# Reading the interface of a minibinder against an SH3 domain-containing protein

The target was an SH3 domain-containing protein from the cyanobacterial order Oscillatoriales; the sequence used may be just one domain of it.

Target: MPQPKIYPHIIPAILAAYTILSSAALANQPPPPDAKGRFYNIDWPTWRVVDRDPRGLNCRRGPGINHSIVTRLRLMTLLTPVTPRRLEVDKDGDPWMEVRLSNGGSCFISANTWYVMPSWEEQGRR

The starting design was a 71-residue helical minibinder.

Starting binder: MSEKERAEKLEKLAALAAEAKALSEKASDPEEKKKLRIKMEIYMYELFLLAQGPDDEEKEAGVAEIRKYME

Predicted complex (target, then binder):
């Protein structure tokens, strides 16, 4: 029997990854990103900046790169979404999440695994 | 990196994340638990990035920078 030509076998690896994510977390699992790393569901209490840009992650006044930068967030910073959670989709269909700042303000970050990931660390727990 | 190597690396990262999680749950020292939880999170980050497509120089540099927080 001829063997099929080599094709990417990403799907079993992705399924294993999502299985580990499910079994590695407590009963409450973070929302998964889509195949391009985008988070259209942000119902999770704490997020972590993973943007490797040495200048930090841009946090903007509105959803999209066309909005002015309010501040830059350092790598590994913990973020709390605003309450109630606010996800906005920009002109290109990309999701943006509004997060609280330590000074009491807020701003929008791109909700993508390139820039943020869910965190199991509890922020604000006394 | 070949697709087979990528799949093998994904499996290893998933195992490393699960191990870090289990160790975090067993540790009694709050500082040790926090370090192990961050380690789990970093392996999950690598796993998410690698699962979305082939590695490139930008992903590798990003992972290397974040891995410094495991220590």
């Amino acid at each position: 029997m001829p063997q099929p030509k080599i094709y990417p076998h990403i799907i079993p690896a992705i399924l294993a990854a999502y299985t580990i994510l499910s079994s590695a977390a407590l009963a409450n699992q973070p929302p998964p990103p889509d195949a391009k790393g985008r988070f259209y569901n942000i119902d999770w209490p704490t997020w972590r900046v993973v943007d490797r840009d040495p200048r930090g992650l841009n946090c903007r006044r509105g959803p999209g790169i066309n909005h002015s930068i309010v501040t830059r967030l350092r790598l590994m910073t913990l973020l709390t979404p605003v309450t109630p959670r606010r996800l906005e989709v920009d002109k290109d269909g990309d999701p943006w999440m509004e997060v609280r700042l330590s000074n009491g303000g807020s701003c929008f970050i791109s909700a993508n695994t390139w820039y943020v990931m869910p965190s199991w660390e509890e922020q604000g727990r006394r | 990196m070949s697709e087979k190597e990528r799949a093998e690396k994904l499996e290893k990262l998933a195992a490393l994340a699960a191990e870090a999680k289990a160790l975090s749950e067993k540790a009694s020292d709050p500082e040790e638990k926090k370090k192990l939880r961050i380690k789990m999170e970093i392996y999950m980050y690598e796993l998410f990035l690698l699962a979305q497509g082939p590695d490139d120089e930008e992903k590798e540099a990003g992972v290397a920078e974040i891995r410094k927080y495991m220590e």

The site on the target combined a hydrophobic helix (I10 to L21), strand residues (R48, M76, M117, P118) and loops carrying P33 to G37, V50 to R52, L75, T113, W114 and S119 to E121.

All structures here were computed, and the effect of each change was inferred from those models rather than measured. Each variant made one change to the incumbent, the best design up to that point, and was compared with it.

## 1. R37N

For the R37N variant, the predicted strength of binding persisted. In binder helix 2, R37 had only grazed target W120, and the shorter, neutral asparagine made no steady contact. The arginine apparently had little to lose, and the incumbent stayed.

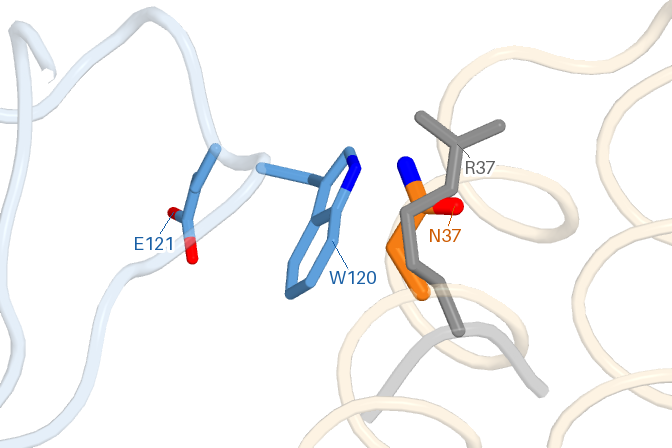
R37N beside target W120 and E121, with the old side chain gray, the new one orange and target residues blue. Dashes in these pictures mark polar contacts in a single prediction; a bond that most other predictions lack is treated as absent in the text.

## 2. I38L

Once the binder acquired I38L, the modelled complex was more stable. The helix 2 isoleucine had barely reached target R48, M76 and E121, whereas leucine packed against R48 and M76. Leucine has the same volume but branches farther from the backbone, which probably suited this spot. The variant became the incumbent.

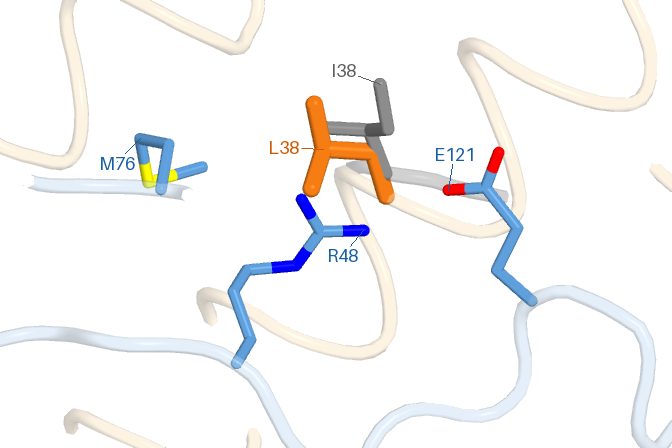
I38L with target R48, M76 and E121.

## 3. Q52F

Adding Q52F made predicted binding weaker. Binder Q52, in helix 2, had lain against target A35, K36 and G37 and hydrogen-bonded to T113. Phenylalanine packed on target I14 and P33 instead, while binder E58 and K59 lost hold of target W114. The new hydrophobic contacts seemingly did not repay these losses, and glutamine was kept.

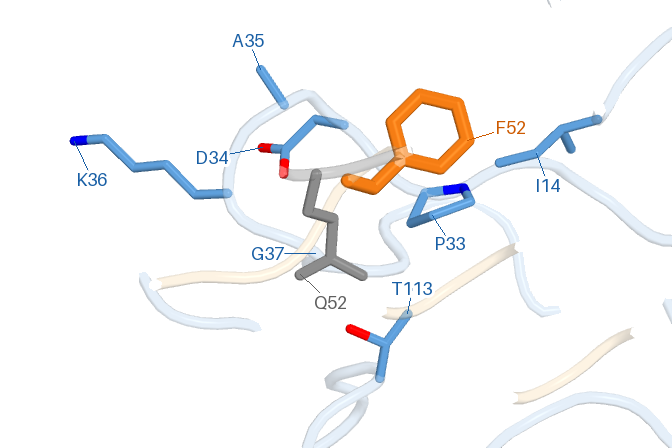
Q52F with target I14, P33, A35 to G37 and T113.

## 4. I66G

For I66G, the computed strength of binding shrank sharply. The helix 3 isoleucine had packed on target V50; glycine hardly touched L75, and the binder shifted, losing the salt bridge from its K34 to target E121. Glycine both removes a hydrophobic side chain and tends to loosen a helix, and either could have contributed. The change was dropped.

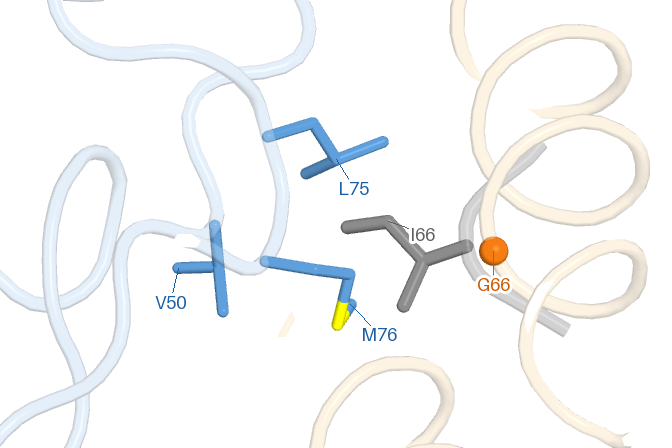
I66G with target V50, L75 and M76.

## 5. Q52K

With Q52K, the complex was predicted to be far less stable. Yet lysine kept the hydrogen bond to target T113 and the packing on K36 and G37, losing only A35, so the contacts did not explain so large a fall. A positive charge beside target K36 may have been unwelcome. Glutamine, preferred over both replacements, remained.

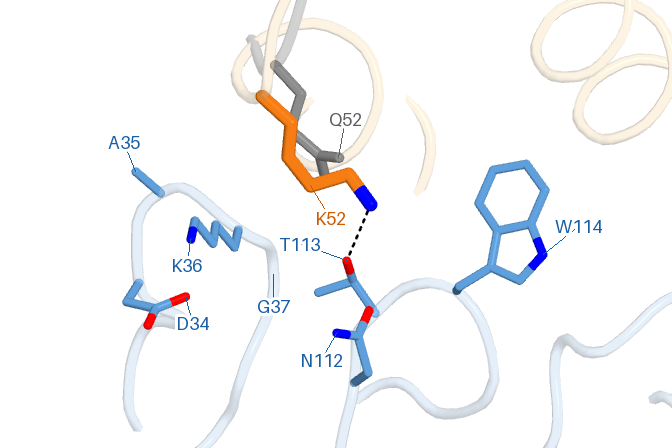
Q52K with target A35, K36, G37 and T113.

## 6. R6Y

Introducing R6Y weakened the modelled binding. In helix 1, arginine had just brushed target I10, and tyrosine packed against it. Farther away, binder Q52 exchanged its hydrogen bond to target T113 for one to W114. That rearrangement may have offset the added packing, and the change was not kept.

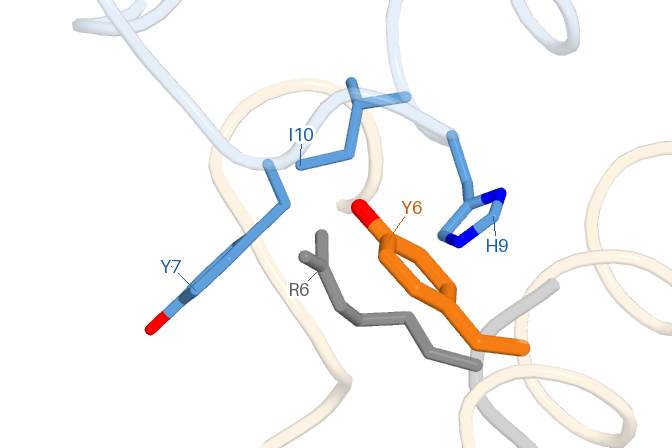
R6Y with target Y7, H9 and I10.

## 7. M44A

The predicted binding strength of the M44A variant shrank. Both methionine and alanine, in the middle of helix 2, touched target L21, but a methyl group fills much less space. The likely cost was looser packing against the target's hydrophobic helix, despite new contacts elsewhere. Methionine stayed.

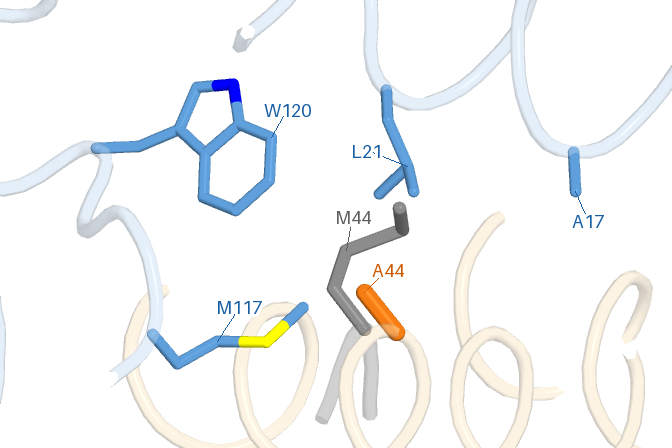
M44A with target A17, L21, M117 and W120.

## 8. E41W

Given E41W, the complex was expected to be far less stable, and no reliable binding arrangement emerged. In helix 2, E41 had formed a salt bridge with target R48 and hydrogen bonds to S119 and the backbone of W120 and E121. A bulky, neutral indole cannot reproduce that network, which probably explained the result, although its own contacts could not be trusted. The change was rejected.

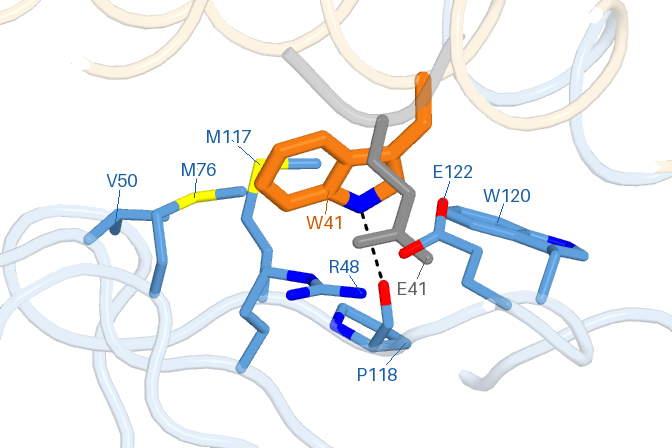
E41W with target R48, M117, P118 and W120.

## 9. K21Q

Adding K21Q made no real difference to predicted binding. The helix 1 lysine had skimmed target I20, L21 and S23, while glutamine rested on L26. This edge of the site seemed to accept either a charged or a neutral side chain, and the incumbent stood.

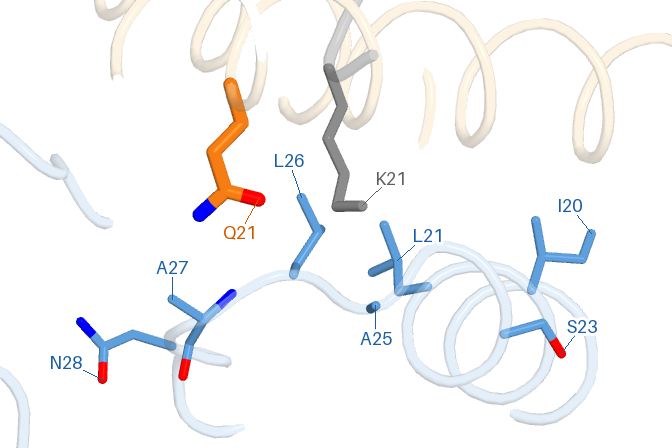
K21Q with target I20, L21, S23 and L26.

## 10. E3W

For E3W, the modelled strength of binding declined. Near the start of helix 1, glutamate had packed on target Y7, and tryptophan lay on I10 instead. Several contacts appeared elsewhere, so the interface offered no clear explanation. As at binder position 6, an aromatic ring reaching target I10 brought no benefit, and it was discarded.

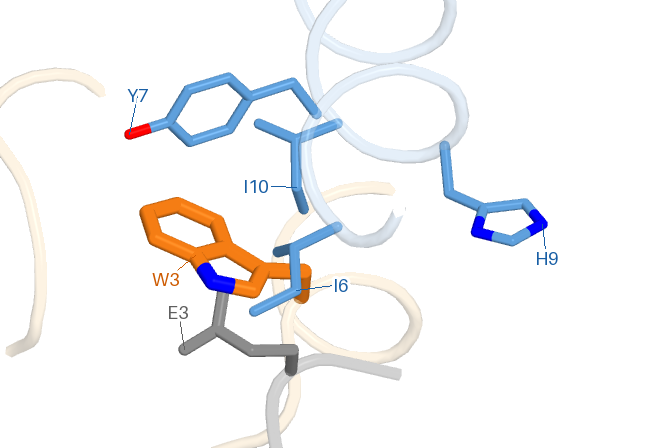
E3W with target Y7 and I10.

## 11. L38W

When the binder took on L38W, the computed complex was much less stable. Tryptophan packed on target R48 and M76, as leucine had, but binder K34 lost its salt bridge to target E121, and binder E41 lost its hydrogen bond to that residue's backbone. The large ring probably disturbed these polar neighbours. Leucine, the best of three residues tried here, was retained.

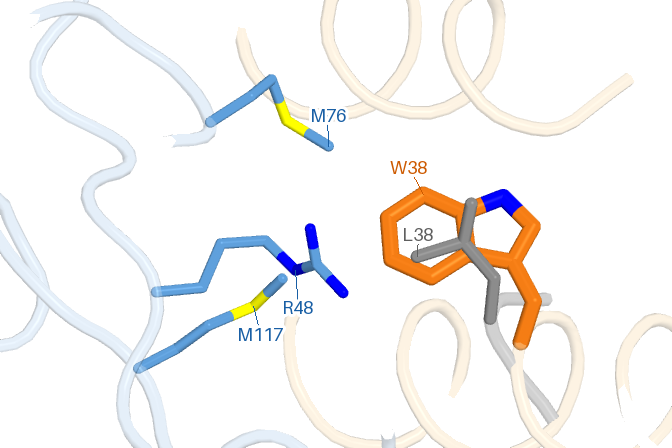
L38W with target R48, M76 and M117.

## 12. G62R

Adding G62R made predicted binding tighter. The helix 3 glycine had scarcely touched target R52; arginine packed on R52 and W114 and hydrogen-bonded to the W114 backbone. This brought two positive charges close together, but binder E58 gained a salt bridge to target R52, perhaps easing the repulsion. Arginine also favors a helix more than glycine does. This variant became the incumbent.

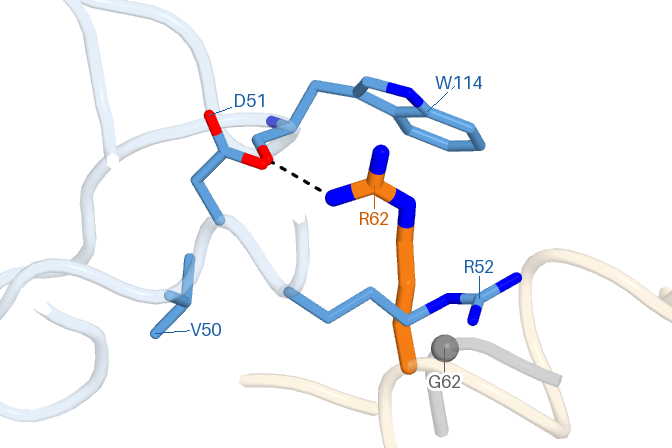
G62R with target V50, R52 and W114.

## 13. Y69E

The Y69E variant lost predicted binding strength. Late in helix 3, tyrosine had covered target L75 and M76, whereas glutamate reached only M76. A carboxylate is a poor partner for these nonpolar residues, and a new salt bridge from binder E65 to target R52 apparently did not compensate. Tyrosine stayed.

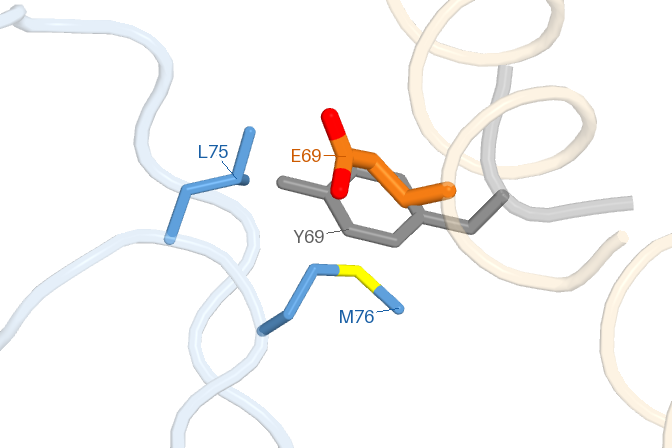
Y69E with target L75 and M76.

## 14. E65F

With E65F in the binder, the modelled complex was less stable. At this helix 3 position, both residues packed on target R52 and L75, so the ring found no new partner. It also removed a negative charge near target R52 and binder R62, which may have mattered, and binder K59 and I66 lost contacts with target W114 and M76, respectively. The incumbent held.

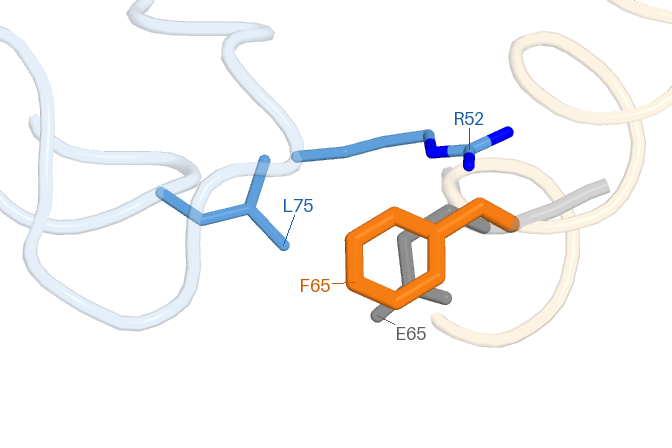
E65F with target R52 and L75.

## 15. E25K

Introducing E25K left predicted binding about the same. The helix 1 glutamate had no lasting target contact, while lysine hydrogen-bonded to the backbone of target A25 and touched L26. Such peripheral contacts may be worth little, and binder Y69 also lost its packing on target L75. The change was not carried forward.

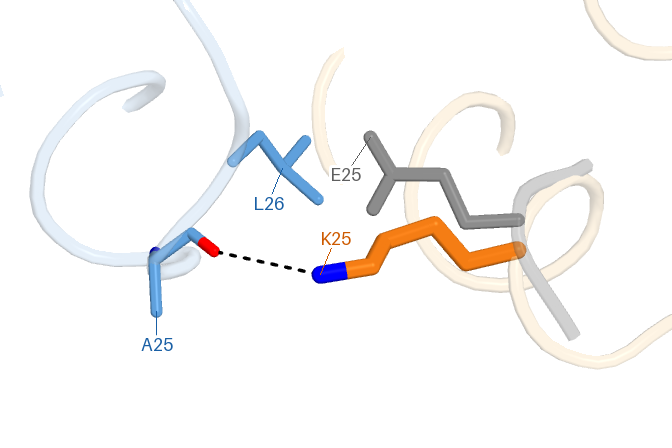
E25K with target A25 and L26.

## 16. L49Y

For L49Y, the computed strength of binding grew. The helix 2 leucine had packed on target W114 alone. Tyrosine kept that contact, added T113 and M117, and hydrogen-bonded to the T113 backbone. A ring tipped with a hydroxyl plausibly suited this mix of nonpolar side chains and polar backbone, outweighing losses such as the salt bridge from binder K34 to target E121. The variant became the incumbent.

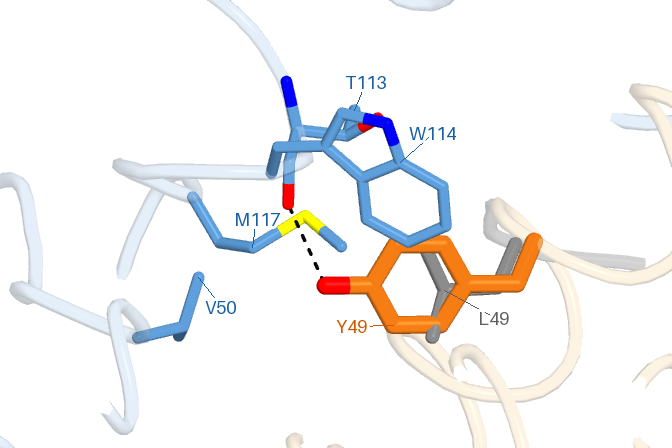
L49Y with target T113, W114 and M117.

## 17. F48I

After F48I, the complex was predicted to be about as stable as before. In helix 2, phenylalanine had touched target I14, Y18, P33, M117 and P118, while isoleucine kept only I14 and M117. A smaller hydrophobic residue seemed sufficient, although the thinner contacts would not have suggested it. The incumbent kept phenylalanine.

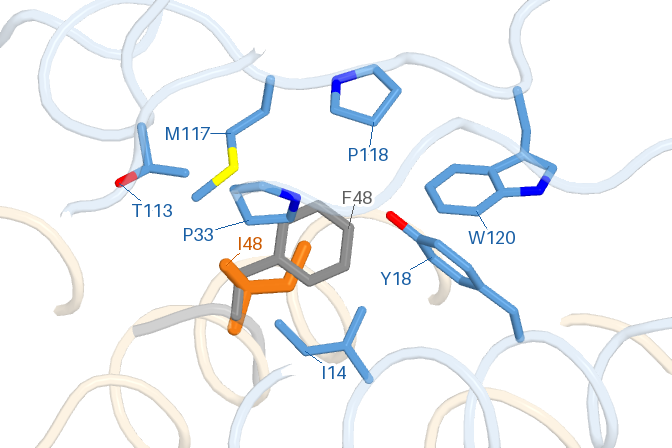
F48I with target I14, Y18, P33, M117 and P118.

## 18. Y45F

Adding Y45F made predicted binding far weaker. The helix 2 tyrosine had packed on target R48, V50, M117 and P118 and hydrogen-bonded to the P118 backbone. Phenylalanine lost that bond and touched only V50 and M117. Since the two differ by just a hydroxyl, that group probably anchored the ring in the site. The change was rejected.

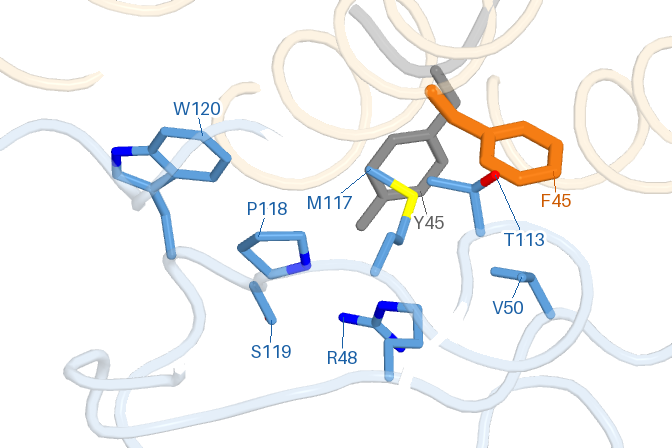
Y45F with target R48, V50, M117 and P118.

## The final design and what the target asks of a binder

The best design was that of variant 16, carrying I38L, G62R and L49Y. It was predicted to bind far better than the start, with a confidently modelled interface.

Final binder: MSEKERAEKLEKLAALAAEAKALSEKASDPEEKKKLRLKMEIYMYELFYLAQGPDDEEKEARVAEIRKYME

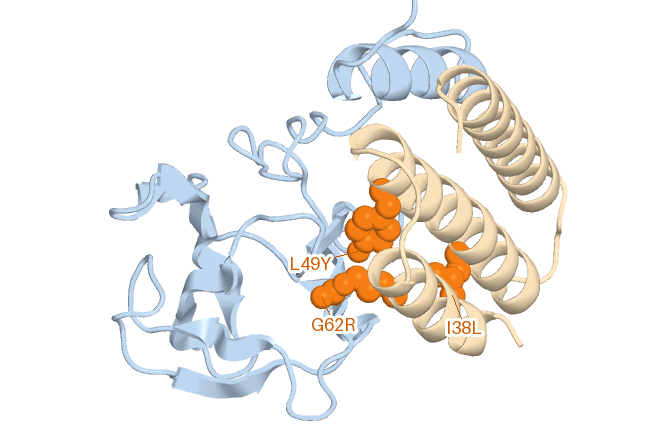
The final complex, with the target pale blue, the binder pale orange and side chains that differ from the start as orange spheres.

The predictions favored an interface carried by binder helices 2 and 3. Helix 2 needed glutamate at 41 for target R48 and the S119 to E121 loop, tyrosine at 45 for the target P118 backbone, and neutral, polar glutamine at 52 beside target T113. Tyrosine at 49 added packing and another backbone hydrogen bond. Among its hydrophobic positions, 38 preferred leucine, 44 preferred methionine to alanine, and 48 accepted phenylalanine or isoleucine.

On helix 3, the models favored arginine at 62 against target R52 and W114, glutamate nearby at 65, and isoleucine at 66 and tyrosine at 69 over the hydrophobic patch of target V50, L75 and M76.

They argued against tryptophan at binder positions 38 or 41, lysine or phenylalanine at 52, glycine at 66, and removing the hydroxyl at 45. Aromatic rings at 3, 6 and 65 and glutamate at 69 were also disfavored, while polar swaps at 21, 25 and 37 made little difference. Extra bulk alone did not improve predicted binding; the favored side chains matched the space available and the polar groups around it.